# Substitutions in a minibinder against a DUF4468 protein

The target was a DUF4468 domain-containing protein from Flavobacteriales. Its site consisted mostly of β-strands and their adjoining loops, with a mix of aromatic, aliphatic and charged side chains.

Target: MKKLFLILLLGVSQLSLAQNHKIVTLLNKQLQKEMTHFYDDEERKNFIVTEAFRIDENNILHFGYTIKSYDGGKINVYSKIPLNKIINIGRDHNIYFETLDNDVTETQTHYEKNGNILKKKSEQTHLFSTEINKESYPHRFMKQMDKALKKAGYDIECSY

Starting binder, 74 residues in three helices: MSEEERRRKKAIRLALILRKLDQIAFGMDSEEAEKLVEELSELRQEMARAQTVEELEEFEKKLQKLIKVVKKQL

Co-folded model of the target and the binder:
Amino acid sequence: MKKLFLILLLGVSQLSLAQNHKIVTLLNKQLQKEMTHFYDDEERKNFIVTEAFRIDENNILHFGYTIKSYDGGKINVYSKIPLNKIINIGRDHNIYFETLDNDVTETQTHYEKNGNILKKKSEQTHLFSTEINKESYPHRFMKQMDKALKKAGYDIECSY
Amino acid sequence: MSEEERRRKKAIRLALILRKLDQIAFGMDSEEAEKLVEELSELRQEMARAQTVEELEEFEKKLQKLIKVVKKQL
Repeated sequence: MKKLFLILLLGVSQLSLAQNHKIVTLLNKQLQKEMTHFYDDEERKNFIVTEAFRIDENNILHFGYTIKSYDGGKINVYSKIPLNKIINIGRDHNIYFETLDNDVTETQTHYEKNGNILKKKSEQTHLFSTEINKESYPHRFMKQMDKALKKAGYDIECSY
Repeated sequence: MSEEERRRKKAIRLALILRKLDQIAFGMDSEEAEKLVEELSELRQEMARAQTVEELEEFEKKLQKLIKVVKKQL
């Protein structure tokens, strides 16, 4: 009985890791493609990914980027969302995840050109923005994301 | 689609537009950035009190014009 229980735990863990891997692969592949193909676009030329999409041990999705200013300063944006708090995936300007109870933690850090922190603000909000907005086949990508999240066991809706 | 669902979707759109403007504001000269961030903060508060899709549509028009103006300054 202990061996069967341990085998089941190992099997469930491997399936969970495979599904989490699919979620981050879809997001990172699409974002990387957009950064490569639209690097000169107004929305992208000062946009630098500082932490690619990743899911940690507590099933929290992390994502980080900076936006550089003309004066040499920058703002870093770092966002976290518990995957089990997602109620809806949608697309409007960006692909976004929606939560009911402001479950998204977003930290913004403004750096001066000398690297000193001018301002740091952390807030809870209801939307997680992926900053993905250049997909060639939005319906297909949204279906892939919806499927990957549902296969990982998350009870979500898709409003695209 | 229900009136409440239409209002919710419009509110999400506006939040994403505001996010984009906020990101642009941090890339601007610090004096202009502070004025824009303060203006956006006031707009967020006004929009939070909006009760109808029509009120939110008026805010969307304001924000779209603001995006165009701000992008030309960059």

Helix 1 of the binder made most of the initial contacts. Its I12 and L16 lay against target Y96 and L127, its F26 met target I75 and H110, and its R8, R13, R19 and K20 paired with target carboxylates. Each mutant was built on the baseline, the best design up to that point, and compared with it. All structures and binding effects here were computed, and confirming them would take experiments.

## R19→Q / Q45→K

R19→Q / Q45→K was predicted to strengthen binding and became the baseline. In helix 1, R19 had formed salt bridges with target E106 and E131, hydrogen-bonded to target Y65 and rested on target S129. The shorter, neutral glutamine only hydrogen-bonded to target E106. However, binder K20 now paired with target E131, and binder D22 bonded to target Q108, although close to the like charge of target E106. This redistribution may have repaid the loss, but a contribution from K45 in helix 2, which had no lasting target contact, could not be excluded.

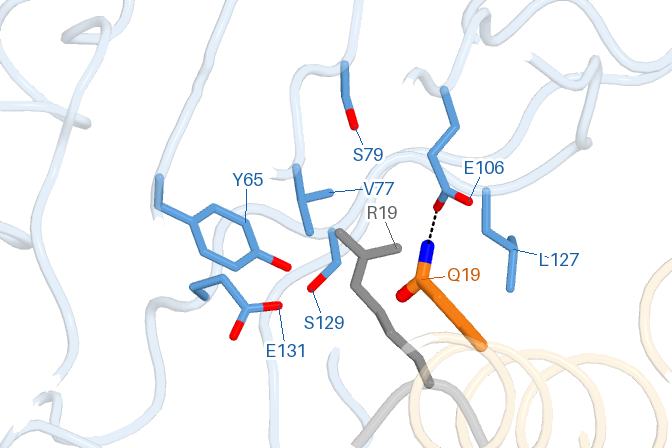
R19→Q near target Y65, E106 and E131, with the old side chain gray, the new one orange and target residues blue. Here and below, any dashes link polar atoms that lie close in one sampled model; the text follows the consensus of the predictions, so the two can differ.

## I12→Q / D22→L

With I12→Q / D22→L, predicted affinity was far lower, and no reliable binding mode emerged. Binder I12 had covered target Y96, E98 and L127, while binder D22 had engaged target Q108 and K121. Making a hydrophobic contact polar and a polar contact hydrophobic could have mismatched either patch.

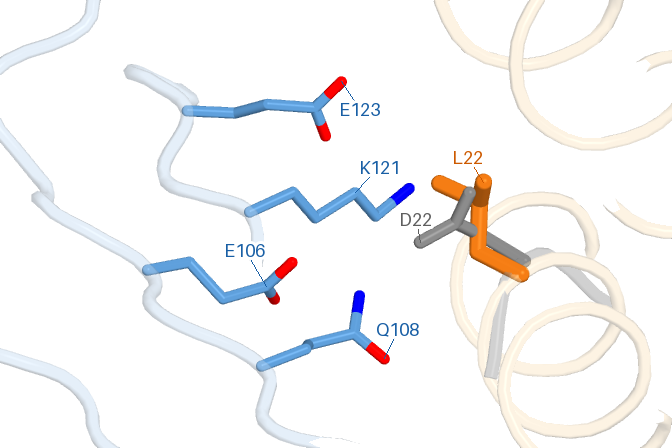
D22→L overlaid on the earlier pose, with target E106, Q108, K121 and E123.

## I12→N / G27→Y

I12→N / G27→Y underperformed severely in silico, leaving the binder's placement uncertain. Asparagine offered little nonpolar surface to target Y96 and L127. Binder G27, at the end of helix 1, had grazed target S69, Y70, D71, I75 and H110, where a tyrosine ring may have lacked room.

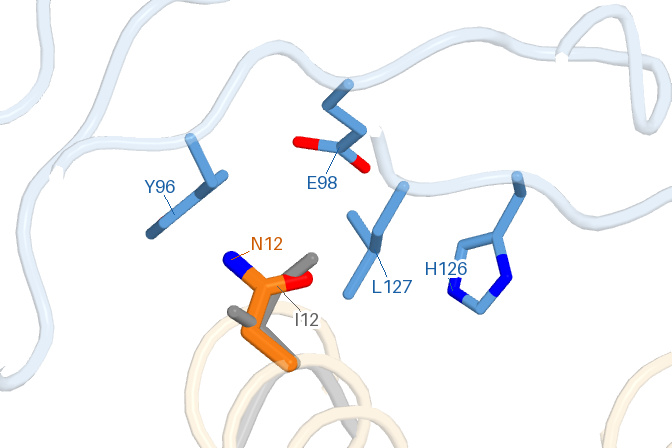
I12→N superimposed on the earlier pose, beside target Y96, E98 and L127.

## K20→L / Q23→Y

The helix 1 pair K20→L / Q23→Y was far inferior by the score and gave no trustworthy complex. Leucine could not replace the lysine's salt bridge to target E131. Binder Q23 had hydrogen-bonded to target Y65 while lying against target I67 and V77, a fit that a larger, stiffer tyrosine might not reproduce.

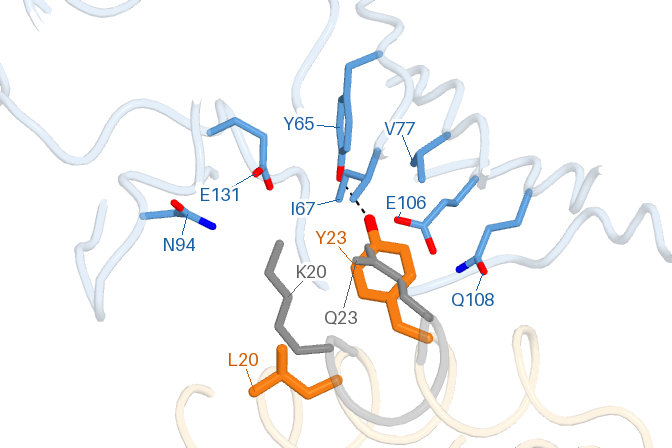
K20→L and Q23→Y with target Y65, I67, V77 and E131.

## Q19→T / G27→I

Q19→T / G27→I was predicted to weaken binding greatly, and the binder could not be placed with confidence. Threonine was perhaps too short for the glutamine's hydrogen bond to target E106. Isoleucine added branched bulk where glycine had closely approached target S69 and I75.

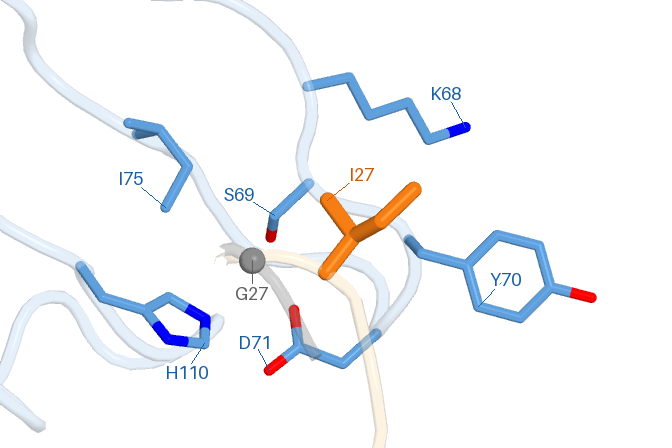
G27→I laid over the earlier pose, among target S69, Y70, I75 and H110.

## Q73→N / L74→Q

The C-terminal pair Q73→N / L74→Q outperformed the baseline in silico and was carried forward. Binder residue 73 only brushed target Y70 before and after. Binder L74 had leaned on that ring and bonded to Y70 through its backbone; Q74 also packed and hydrogen-bonded there, and its amide may have better suited a chain end.

Elsewhere, binder Q19 bonded to the backbone of target L127, binder E34 paired with target K119, and binder R44 met target H126. Some helix 1 contacts lapsed, including that of I12 with target L127.

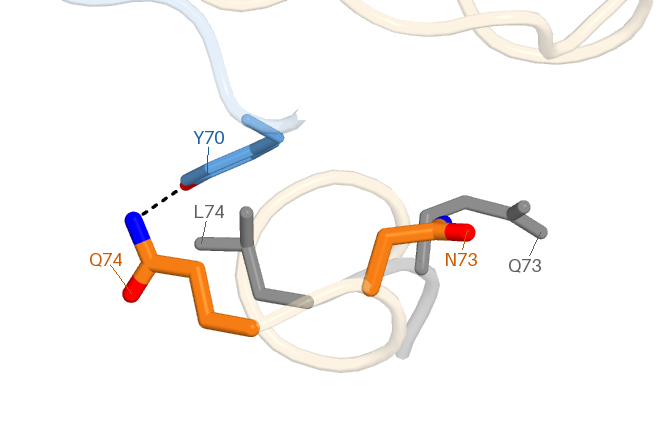
Q73→N and L74→Q beside target Y70.

## R44→K / A48→V

For R44→K / A48→V, both in helix 2, predicted affinity was higher, making this the new baseline. R44 had lain against target T125 and H126, whereas lysine hydrogen-bonded to T125. Valine kept the alanine's contact with target H126 and plausibly covered the ring better. Binder Q23 also gained a hydrogen bond to target E106. Neither substitution was tested alone.

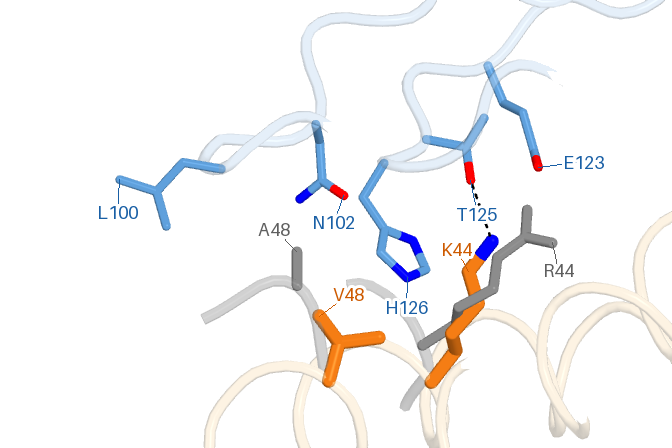
R44→K and A48→V near target T125 and H126.

## L18→F / V53→S

L18→F / V53→S was predicted to be very harmful. Neither position, in helices 1 and 3 respectively, held a steady target contact before or after. Yet binder D22 lost its links to target Q108 and K121, and binder Q23 its bond to target E106. Altered packing within the helical bundle may have shifted the binding face.

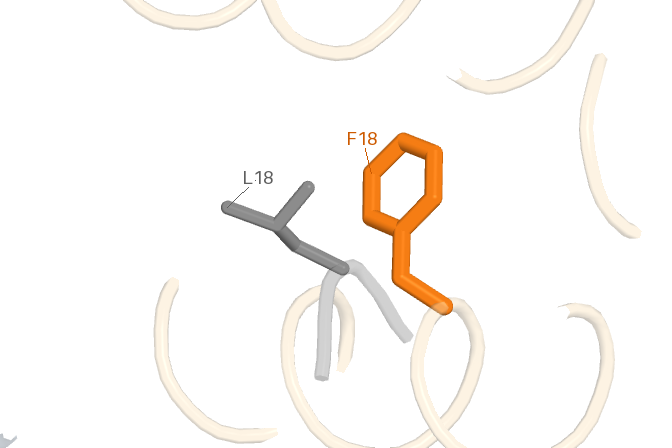
L18→F, with no target residue near enough to draw.

## A11→F / E42→K

By the score, A11→F / E42→K was much inferior. The new ring in helix 1 reached target H126, while position 42 in helix 2 stayed out of steady contact. Binder V48 lost target H126 and binder K44 lost its bond to target T125, suggesting that phenylalanine displaced helix 2 from this patch.

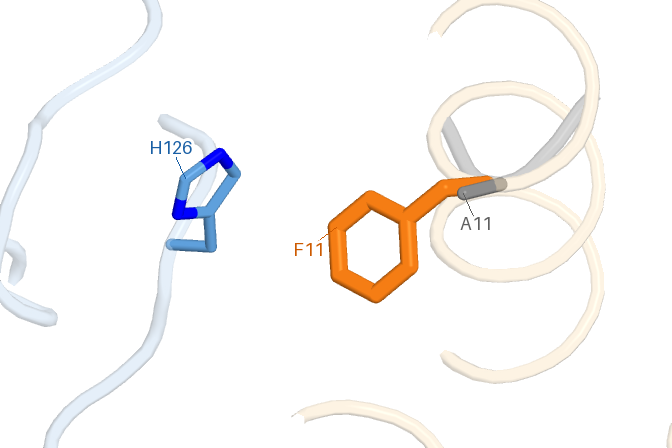
A11→F next to target H126.

## F26→N / K44→N

F26→N / K44→N sharply lowered predicted affinity and yielded no dependable pose. Binder F26 had nestled among target I75, Q108, T109, H110 and K119 through K121, a broad surface that a small amide could hardly cover. At position 44, asparagine may have fallen short of target T125.

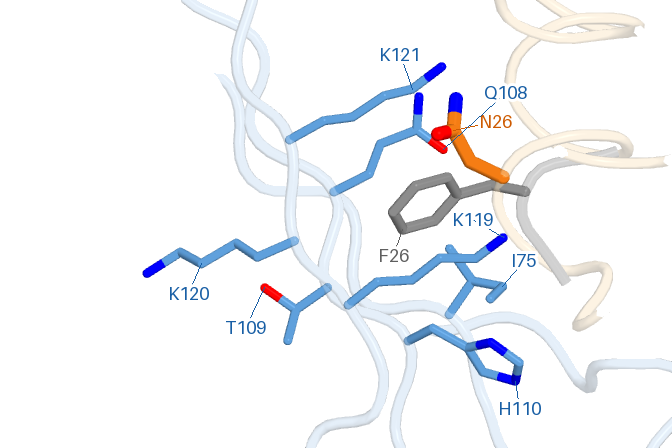
F26→N placed on the earlier pose, with target I75, Q108, H110 and K121.

## I12→V / K20→V

I12→V / K20→V was predicted to weaken binding, and the binder adopted a different pose. V12 lay against target L31, Q32, M35 and V49 instead of Y96 and L127. V20 had no steady partner in place of target E131. Trimming a hydrophobic contact while removing a salt bridge probably made the earlier orientation less favorable.

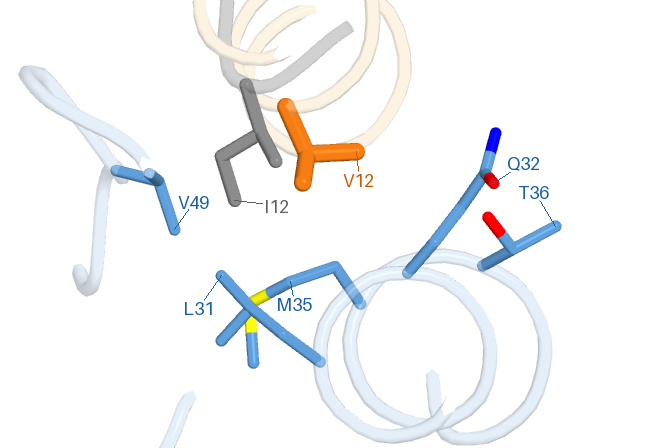
I12→V with the old binder overlaid on the new pose, near target L31, Q32, M35 and V49.

## S30→D / Q74→I

The loop substitutions S30→D / Q74→I underperformed by a wide margin in silico. Isoleucine still rested on target Y70, and position 30 remained without a lasting contact. Neighboring binder D29 came near target D71, a possible repulsion. Binder K44 and V48 also lost target T125 and H126, which the local contacts did not explain.

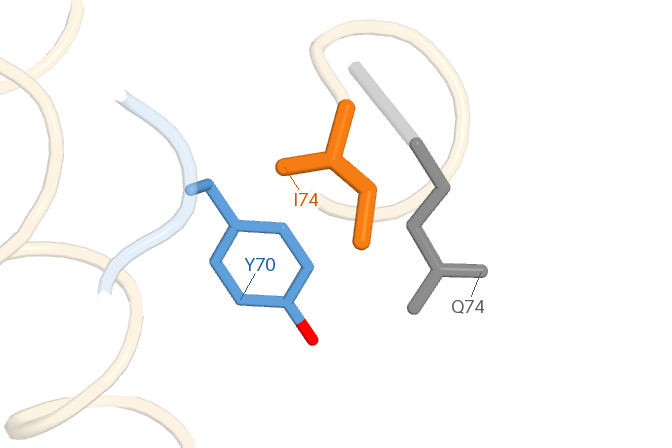
Q74→I against target Y70.

## R8→P / F26→Y

Predicted binding with R8→P / F26→Y was far weaker, with no well-defined complex. Proline removed the arginine that had paired with target E98 and, lacking a backbone NH, may have distorted helix 1. Tyrosine kept a ring but added a hydroxyl at the site lined by target I75 and H110. Whether it would be tolerated alone remained unknown.

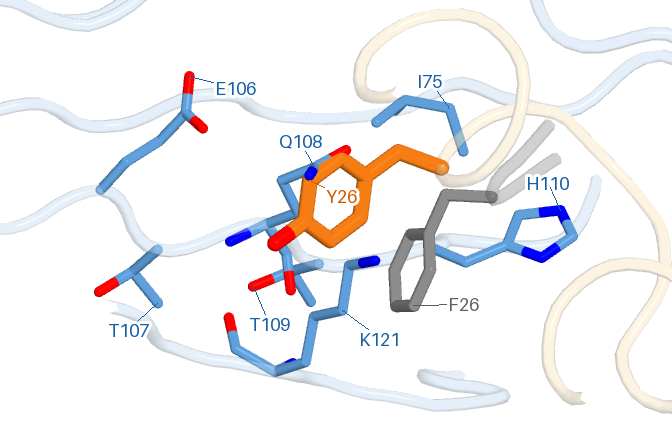
F26→Y set onto the earlier pose, among target I75, Q108, H110 and K121.

## E34→H / N73→G

E34→H / N73→G was predicted to be strongly harmful, and the binding geometry was unresolved. Histidine removed the helix 2 carboxylate that had paired with target K119. Binder N73 had only skimmed target Y70, but a flexible glycine could have frayed the end of helix 3.

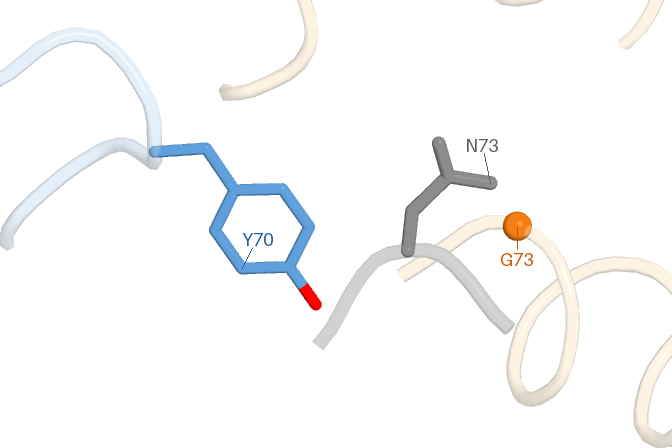
N73→G overlaid on the earlier pose, near target Y70.

## I12→P / F26→S

I12→P / F26→S fell far below the baseline in silico, without a credible pose. The pair removed side chains from two packing sites, one at target Y96 and L127, the other around target I75 and H110. Proline probably disrupted helix 1 as well.

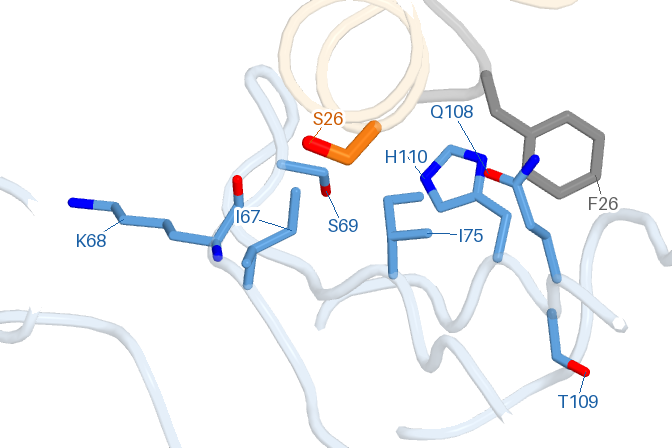
F26→S superimposed on the earlier pose, with target I67, I75, Q108 and H110.

## R13→N / N73→L

After R13→N / N73→L, predicted affinity was much lower. In helix 1, N13 still touched target D92, but with a neutral hydrogen bond instead of a salt bridge, which may have held it less firmly. L73 had no steady target partner. Binder Q19, K44 and V48 also lost their contacts with target L127, T125 and H126, respectively.

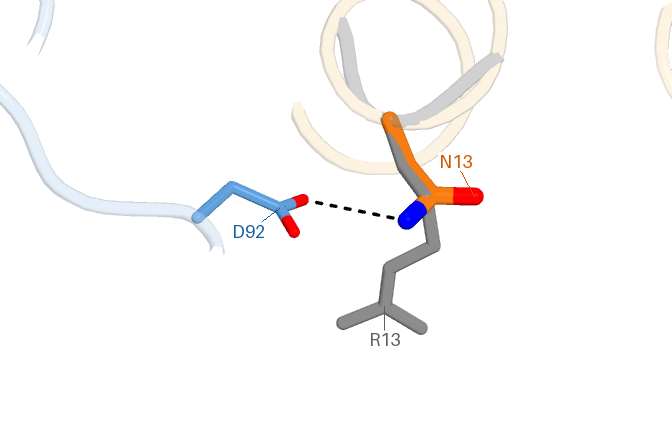
R13→N beside target D92.

## K20→E / G27→A

K20→E / G27→A was markedly inferior by the score. The pose changed, and neither new residue kept a steady target contact. Reversing the charge at position 20 could have turned attraction to target E131 into repulsion, and even a methyl group at position 27 may have been crowded.

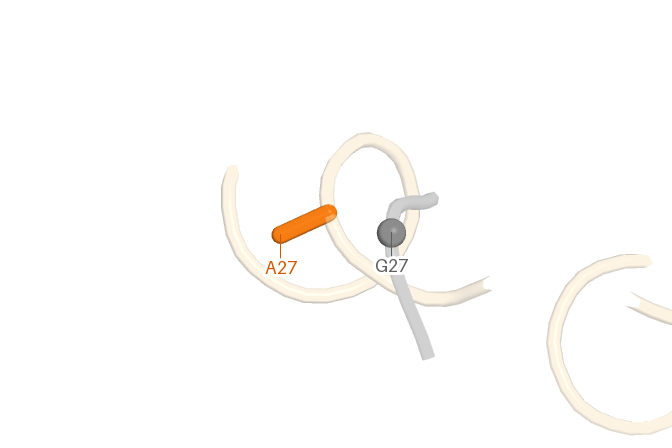
G27→A with the old binder laid over the new pose and no target residue close enough to draw.

## The resulting design and what the predictions favor

The best design carried R19→Q / Q45→K, Q73→N / L74→Q and R44→K / A48→V. It far outperformed the start in silico, and its interface was predicted with confidence.

Final binder: MSEEERRRKKAIRLALILQKLDQIAFGMDSEEAEKLVEELSELKKEMVRAQTVEELEEFEKKLQKLIKVVKKNQ

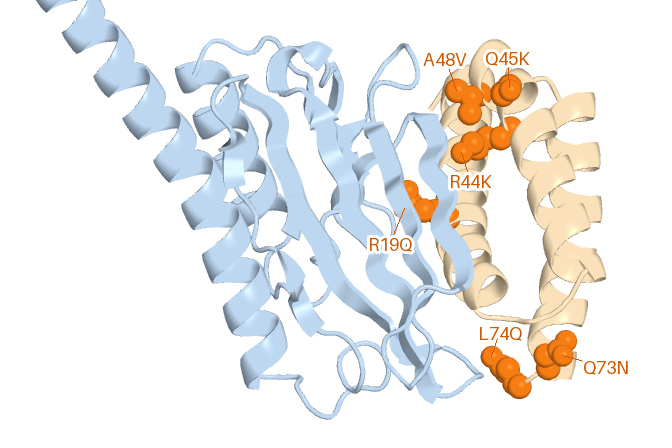
The final complex, with the target pale blue, the binder pale orange and side chains that differ from the start as orange spheres.

Because substitutions came in pairs, preferences at single positions remained inferences. The predictions favored a helix 1 with two hydrophobic anchors: aliphatic I12 and L16 on target Y96 and L127, and aromatic F26 among target I75, Q108, H110 and K121. Around them they favored complementary charges, with binder R8, R13 and K20 facing target E98, D92 and E131, and binder D22 and E34 facing target K121 and K119.

Neutral amides suited the middle of the interface, where binder Q19 bonded to the backbone of target L127 and binder Q23 to target Y65 and E106. On helix 2, the favored combination was lysine at 44 for target T125 and a small hydrophobic valine at 48 for target H126. Binder I24, M28 and Q74 supplied packing surface for target Y70.

The predictions argued against polar or smaller residues at the anchors, proline in helix 1, any side chain at G27, and loss of the final salt bridges. Phenylalanine at binder position 11 or 18 also appeared unfavorable, since each came with the loss of established contacts elsewhere.